Designing an antibody against a Bacteroidales DUF4248 domain-containing protein

This site posed a problem of mixed chemistry. An antibody had to cover exposed aromatic rings, accommodate both acidic and basic side chains, and find partners for the backbone of the target's C-terminal tail. Our target was a DUF4248 domain-containing protein from Bacteroidales, and our binder was an antibody Fv. All structures and binding effects here were predicted by computation, and none was measured.

Target sequence: MSDFKIHAYGLQELAMLYFPNSTPQSASNQLKKWMNKEKLLAKLEDAGYSTGQKILTPRQVRTITDHVGEP

Starting design: VH: EVQLVESGGVLVKPGGSLKLSCAASGFTFSDYTMSWVRQTPEKRLEWVATISRSGSVIYYTDDVKGRFTVSRDNARNNLFLQMSHLRSEDTGIYYCSRRYVASSHTFWGRGTTLTVSS VL: DIQMTQSPTSLSVSVGETVTITCRISENILNLLAWYQQKEGKSPQLLVYAASNLVDGVPSRFSGSGSGTQYSLKINSLQSEDFGNYYCQHLFEWPLTFGGGTKVEIK

Predicted complex (target, then binder):
Amino acid sequence: MSDFKIHAYGLQELAMLYFPNSTPQSASNQLKKWMNKEKLLAKLEDAGYSTGQKILTPRQVRTITDHVGEP
Amino acid sequence: EVQLVESGGVLVKPGGSLKLSCAASGFTFSDYTMSWVRQTPEKRLEWVATISRSGSVIYYTDDVKGRFTVSRDNARNNLFLQMSHLRSEDTGIYYCSRRYVASSHTFWGRGTTLTVSS
Amino acid sequence: DIQMTQSPTSLSVSVGETVTITCRISENILNLLAWYQQKEGKSPQLLVYAASNLVDGVPSRFSGSGSGTQYSLKINSLQSEDFGNYYCQHLFEWPLTFGGGTKVEIK
């Protein structure tokens, strides 16, 4: 058993860690809804995030998990 | 093995102040989001506060905003809850916990008892 | 705030019976629901995460199910060590509210 570690993730890959019982598309859509919340989105943009990104950098992953918790 | 040990719970008069501590061991404390959860005398569980790994993001339940401050010392593996303007409804057992959203890694401490009474 | 309604509030049952505890939620929480067990004098312990995933070491007589706005914890062939309090909690958005609890006690 391993703890969650910060590294680069596919957006869908990270979404499936949060929503393991959802389809990949549904999980991705919900993670994007979370990411679009006003305060989180501003921090993600500061970390270099842009709409349509399929791969999240370690800094972007850290930003998400700081706001919603570790999956 | 993971351990979380809360301390500082005592009897306090209404309007008083108190700081609870939680000592963490057995894991890299600075890698985890930490929470405070309390259990009322009626056995209800109430989430109180959550603090991110670095302390940069903090959430509180509405009824403690402005009265409670969560903080952490990652160098000493400690989580804190500074409480002021205590009310009788703050009475309960306070647990610290290591929190995950969708995994089995959530862990609760043993609790410390706060009583707010005249 | 997301509202959590847990039922029943209490159960009086015998060893070997099957128990079902239900948690109804005011919004779809996409299976971000945990179940906890608290034995007398102890802290809560995680049984189930993400609605249906059993924590390693939890007996297979426990199972979580449900989706959307309704979730259940089932205990098949209840054992004497299973008496205690059970709680659901959603982990979908702040504030992270708990259900009111279910006391499972010996008949």

Binder residues carry HC for the heavy chain or LC for the light chain, and residues without either label belong to the target. Numbering runs sequentially along each chain. Each design was built on the running best and compared with it.

1. We began with HC V57H and HC H105F. In CDR-H2, HC Val57 had rested against the target's Asp66 and His67, while HC His105 in CDR-H3 had touched Met1 and Asp3. The design ranked far lower. No reliable binding geometry emerged, so neither replacement could be singled out.

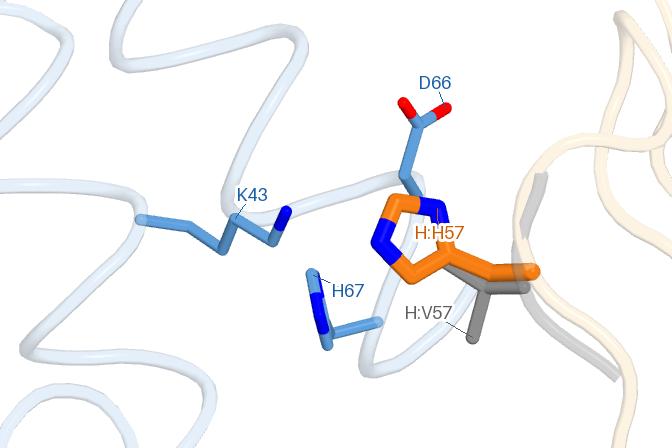
HC V57H is overlaid on the earlier pose near Lys43, Asp66 and His67, with the old side chain gray, the new one orange and target residues blue. These views use one predicted model apiece and draw its polar contacts as dashes; only those that persist from model to model count as bonds in the text.

2. Next came HC R53W and HC Y100E. HC Arg53 in CDR-H2 had formed salt bridges with Asp66 and Glu70 and hydrogen bonds with Thr65 and the Arg62 backbone. HC Tyr100 in CDR-H3 had covered Glu70 and Pro71. The pair was computed to be strongly unfavorable, and the complex could not be modelled with confidence. Removing a positive charge and adding a negative one near the acidic tail may have caused repulsion.

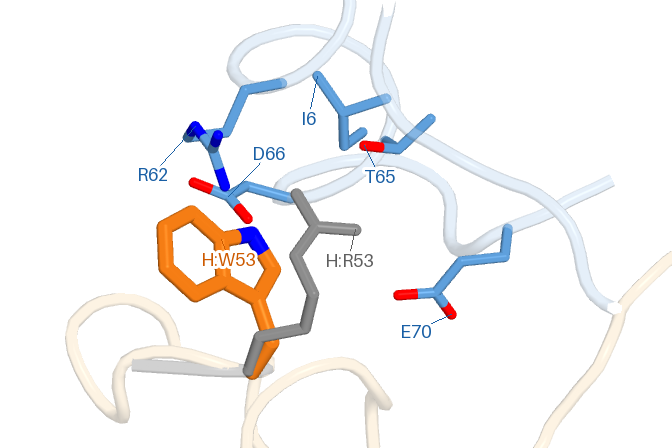
HC R53W is overlaid on the earlier pose beside Arg62, Thr65, Asp66 and Glu70.

3. HC A102V was combined with LC L32M. HC Ala102 in CDR-H3 had touched Tyr18 and made a backbone hydrogen bond with Pro71, and LC Leu32 in CDR-L1 had contacted Phe19 and Trp34. This design ranked lower. The valine kept only side-on contact with Pro71, the methionine traded Phe19 for Val68, and HC Tyr100 and HC Ser103 lost their hold on the tail. The branched valine may have displaced the loop, though the methionine could also have contributed.

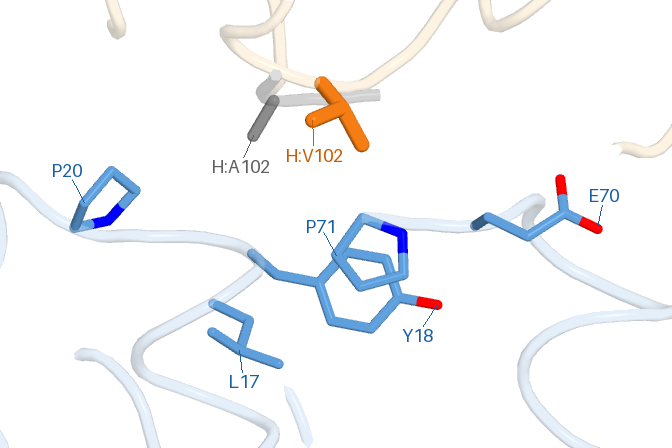
HC A102V is shown with Tyr18, Pro20, Glu70 and Pro71.

4. HC Y100H altered the ring over Glu70 and Pro71, and LC N53H replaced a CDR-L2 residue that had only grazed Asn21. The ranking was essentially unchanged. HC His100 kept the tyrosine's contacts and hydrogen-bonded to the Pro71 backbone, while LC His53 reached Pro20. These added contacts brought no clear predicted gain.

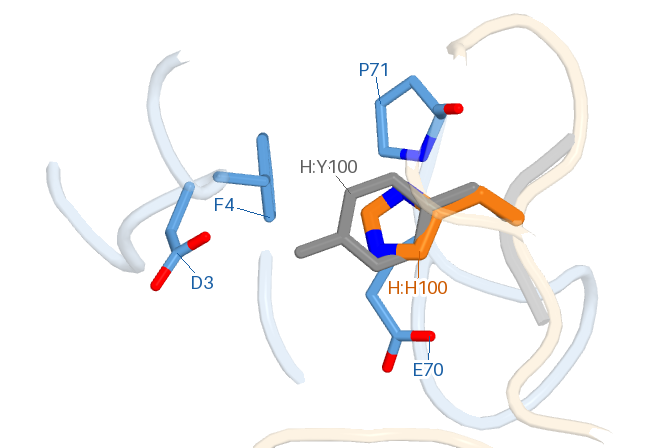
HC Y100H is shown with Asp3, Phe4, Glu70 and Pro71.

5. HC V57F and HC H105S revisited the valine against Asp66 and His67 and the histidine against Met1 and Asp3. Together they were computed to be unfavorable. The phenylalanine extended to Lys43, but the serine made no lasting contact and HC Val101 lost Pro71. A bulky ring at HC 57 may have shifted the fit, although its effect was not isolated.

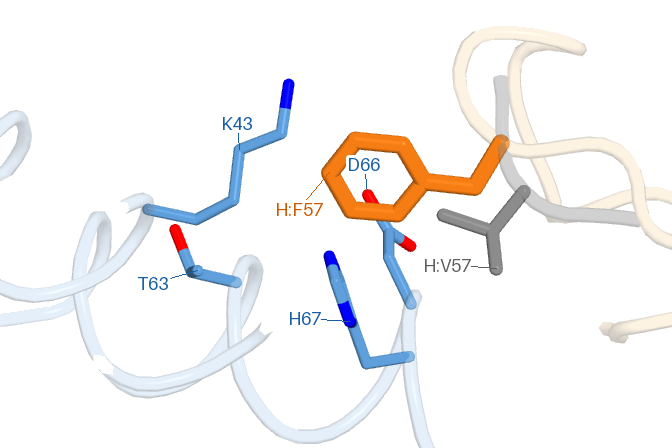
HC V57F is shown with Lys43, Thr63, Asp66 and His67.

6. LC N31G removed a CDR-L1 side chain that had leaned on Asn21. The design ranked higher and became the running best. Glycine made no persistent target contact, so the contacts did not explain the gain. Its backbone freedom may have let the loop settle more comfortably.

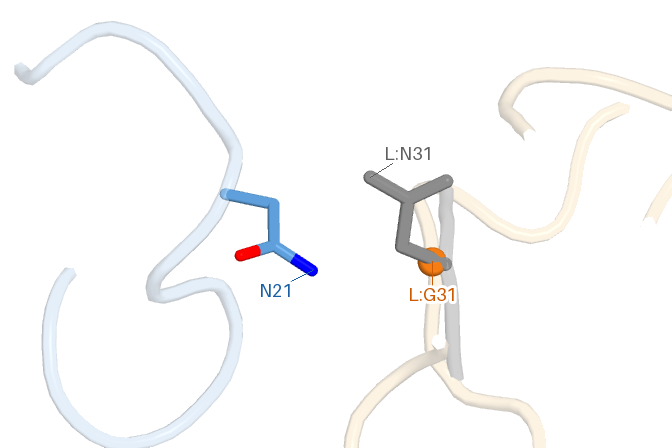
LC N31G is shown beside Asn21.

7. We then came to LC L30F and LC F92W. LC Leu30 in CDR-L1 had touched Phe19 and Gln30, and LC Phe92 in CDR-L3 had touched those residues and Trp34. The pair was computed to be favorable, and both replacements were carried forward. Each new ring contacted Phe19 and reached Lys33, and LC Trp92 lay against Trp34 and hydrogen-bonded to it through the backbone. Broader rings plausibly covered this aromatic patch and the lysine's hydrocarbon stem more fully.

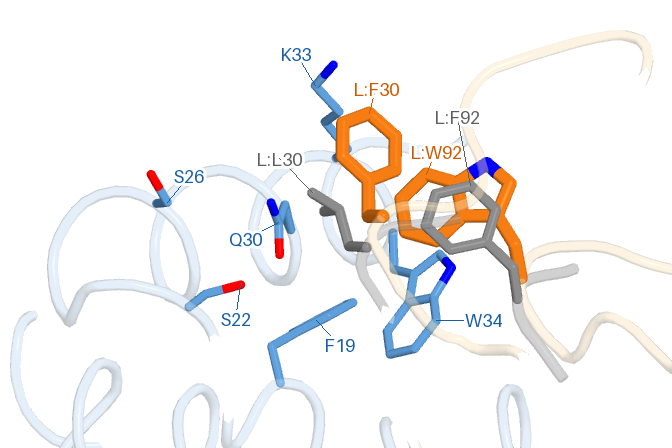
LC F92W and LC L30F are shown with Phe19, Gln30, Lys33 and Trp34.

8. HC R53H and HC Y100W changed the arginine that bridged Asp66 and Glu70 and the tyrosine over Glu70 and Pro71. The design ranked about level with the running best. The histidine gave up the salt bridges but touched Arg62 and hydrogen-bonded to Asp66, while the tryptophan spread across Asp3, Phe4 and Pro71. New contacts, along with relief of the like-charge approach to Arg62, may have offset the loss.

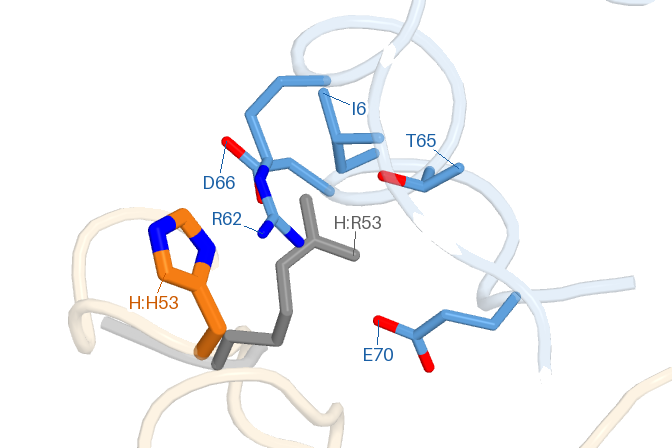
HC R53H is shown with Arg62, Thr65, Asp66 and Glu70.

9. In CDR-H3, HC R99F replaced an arginine hydrogen-bonded to the Val68 backbone, and HC Y100L replaced the tyrosine on Glu70 and Pro71. This combination ranked higher and took over as the running best. The phenylalanine lay against Gly69, and the leucine kept the tyrosine's partners. Glycine leaves its backbone open to a flat ring, and burying that ring may have cost less than burying a charge. The credit belonged to the pair.

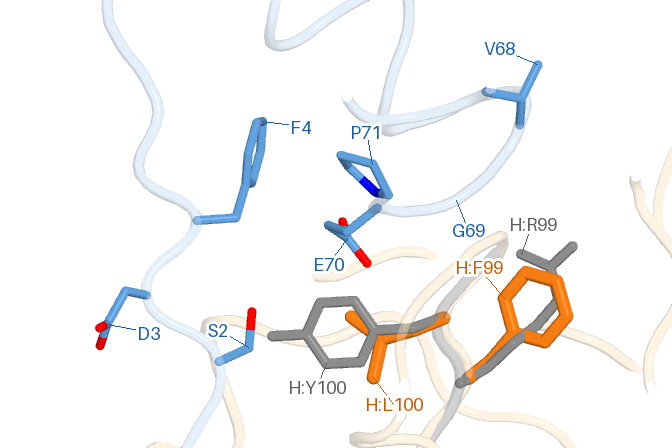
HC Y100L and HC R99F are shown with Val68, Gly69, Glu70 and Pro71.

10. LC F30W enlarged the ring against Phe19, Gln30 and Lys33, while LC E93D shortened the CDR-L3 acid paired with Lys37. The computed effect was roughly neutral. The tryptophan gained a hydrogen bond to Gln30 but lost Lys33, and the aspartate preserved the salt bridge. Gains and losses apparently balanced.

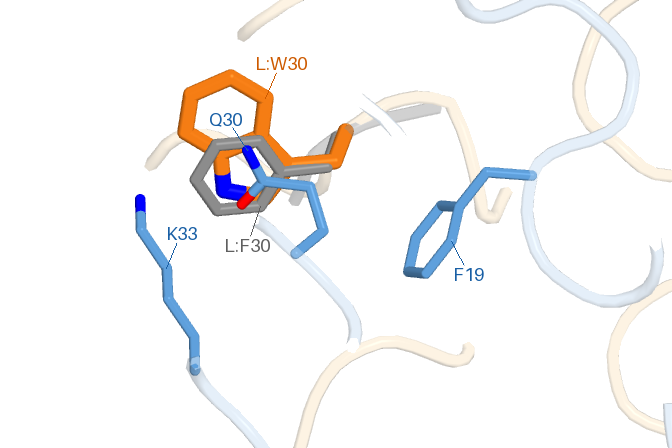
LC F30W is shown with Phe19, Gln30 and Lys33.

11. HC L100T came with HC V101Q. The leucine had covered Glu70 and Pro71, and the valine had nestled against Tyr18, Gly69 and Glu70, with a backbone hydrogen bond to Glu70. The result ranked lower. Threonine scarcely reached the tail. Glutamine kept Tyr18 and the backbone bond and reached Trp34 and the Val68 backbone, but no longer lay against Gly69 or Glu70. Thinner nonpolar cover over the tail was a likely cause.

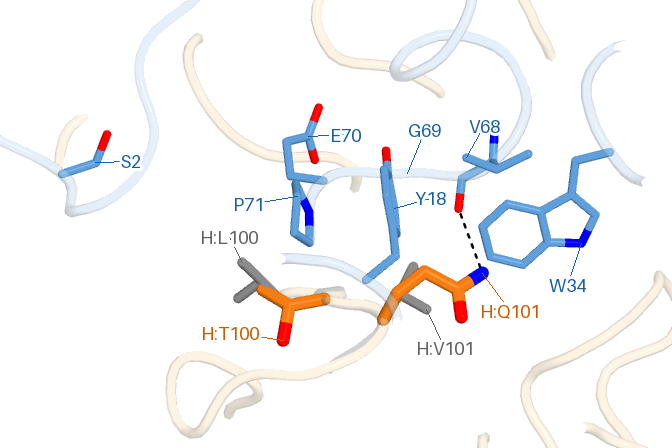
HC V101Q and HC L100T are shown with Tyr18, Trp34 and the stretch from Val68 to Pro71.

12. HC Y32S shrank a CDR-H1 residue that by then only brushed Glu70. The ranking hardly moved. Serine made similarly marginal contact, suggesting that the ring had contributed little in this background.

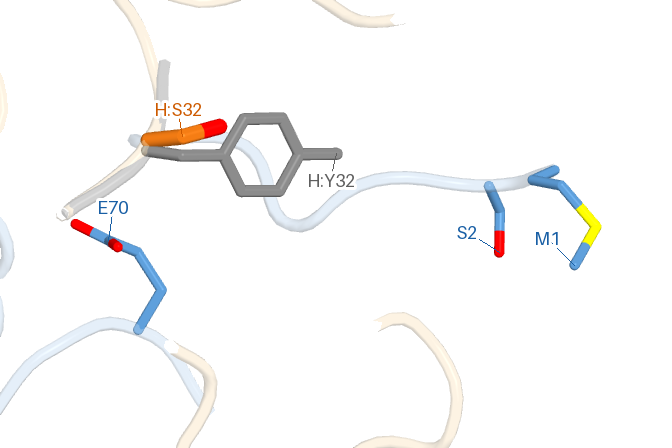
HC Y32S is shown with Met1, Ser2 and Glu70.

13. LC L32Y put a tyrosine where leucine had contacted Phe19 and Trp34. This single replacement was computed to be highly unfavorable, and no dependable pose was found. The space beside those target rings was probably too tight for a rigid ring tipped with a hydroxyl.

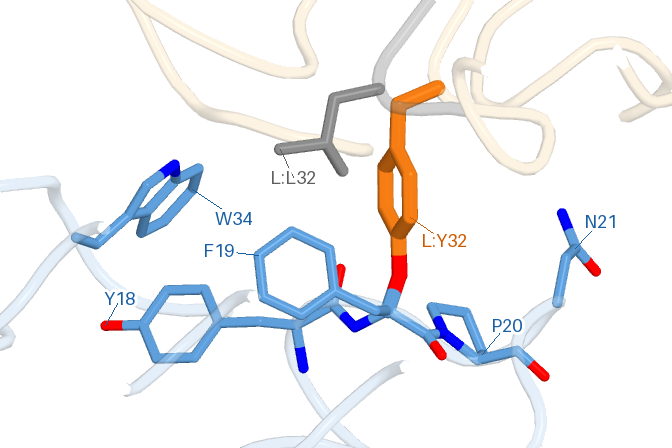
LC L32Y is shown with Tyr18, Phe19, Pro20, Asn21 and Trp34.

14. HC A102S and HC H105S replaced the alanine against Tyr18 and Pro71 and the histidine that now touched Met1 and Ser2. The design ranked much the same. HC Ser102 kept the alanine's contacts and added a hydrogen bond to the Tyr18 backbone, while HC Ser105 fell out of contact. Either the N-terminal contacts mattered little or the new bond compensated.

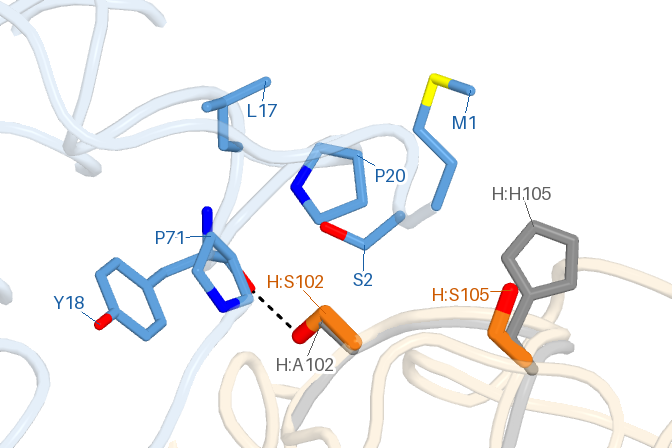
HC A102S and HC H105S are shown with Met1, Ser2, Tyr18 and Pro71.

15. HC F99L exchanged the ring on Gly69 for leucine, and LC N53E replaced an asparagine now hydrogen-bonded to Asn21. The design ranked far lower, with its placement on the target left uncertain. Loss of the flat ring, the added charge, or both could have been responsible.

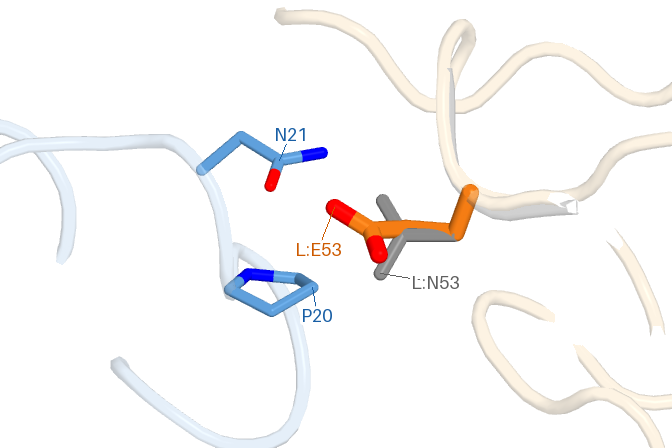
LC N53E is overlaid on the earlier pose near Pro20 and Asn21.

16. LC N53T changed the same partner of Asn21, and LC W92L changed the tryptophan against Phe19, Lys33 and Trp34. The computed effect was unfavorable. Threonine preserved the hydrogen bond. Leucine kept Trp34 and touched Gln30 but lost Phe19 and Lys33, and LC Phe30 also lost Lys33. That pattern pointed to the missing indole ring as the likelier cause.

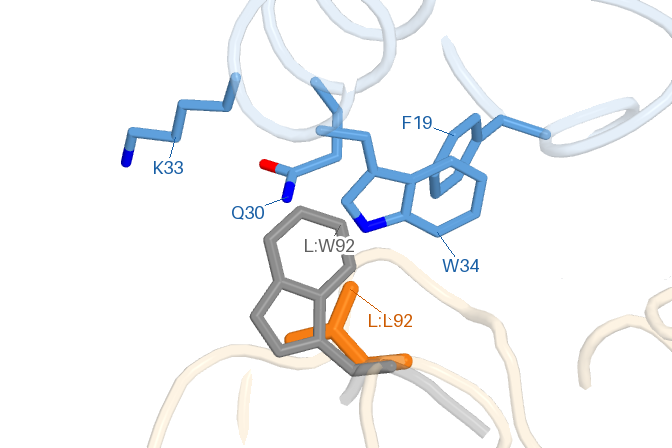
LC W92L is shown with Phe19, Gln30, Lys33 and Trp34.

17. HC F27T altered a CDR-H1 residue with no stable target contact, and HC L100I altered the leucine over Glu70 and Pro71. The design ranked lower. HC Thr27 stayed clear of the target, and the isoleucine only skimmed the tail. HC Arg53 and HC Ala102 lost hydrogen bonds to the Arg62 and Pro71 backbones. Branching near the backbone may have hindered isoleucine, as it may have hindered threonine at HC 100, but losing HC Phe27 could also have unsettled the loops.

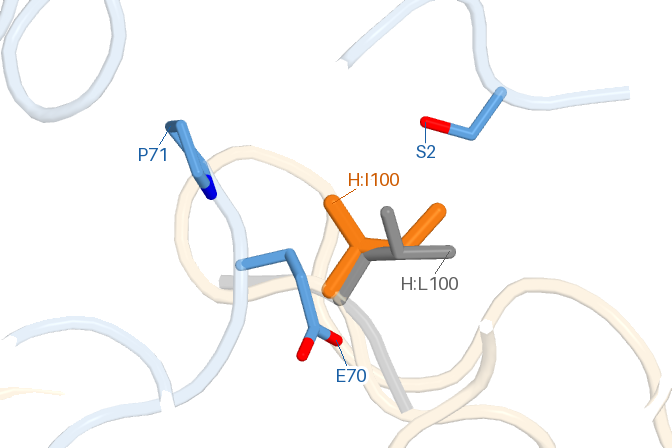
HC L100I is shown with Ser2, Glu70 and Pro71.

The overall best was design 9, carrying LC N31G, LC L30F, LC F92W, HC R99F and HC Y100L. It ranked far higher than the start, and its interface was predicted with confidence.

Final design: VH: EVQLVESGGVLVKPGGSLKLSCAASGFTFSDYTMSWVRQTPEKRLEWVATISRSGSVIYYTDDVKGRFTVSRDNARNNLFLQMSHLRSEDTGIYYCSRFLVASSHTFWGRGTTLTVSS VL: DIQMTQSPTSLSVSVGETVTITCRISENIFGLLAWYQQKEGKSPQLLVYAASNLVDGVPSRFSGSGSGTQYSLKINSLQSEDFGNYYCQHLWEWPLTFGGGTKVEIK

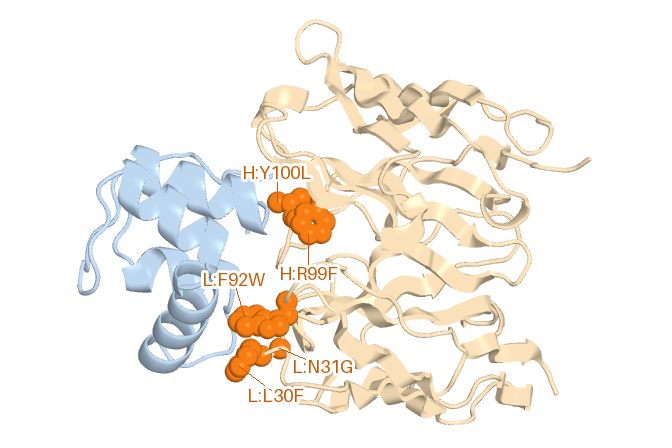
The final complex is shown with the target pale blue, the binder pale orange and the side chains that differ from the start as orange spheres.

What did this target want from a binder? Over Phe19, Lys33 and Trp34, the predictions favored large aromatics at LC 30 and LC 92, with leucine at LC 32 and glycine at LC 31. Along the tail, they favored phenylalanine at HC 99 together with leucine at HC 100, followed by valine at HC 101 and a small residue at HC 102, whose backbones paired with Glu70 and Pro71. Around these patches, the best design kept HC Thr33 and HC Arg53 facing the target's acids, a compact HC Val57 against Asp66 and His67, an acid at LC 93 for Lys37, and neutral hydrogen-bonding side chains at LC 52 and LC 53 for Asn21.

The clearest thing to avoid was tyrosine at LC 32. Paired replacements also argued, less directly, against rings at HC 57, glutamate at HC 100 or LC 53, leucine at HC 99 or LC 92, and branching next to the backbone at HC 100 or HC 102. Throughout, the predictions favored a close fit to the aromatic patch and the tail, and extra hydrogen bonds alone did not ensure a higher rank.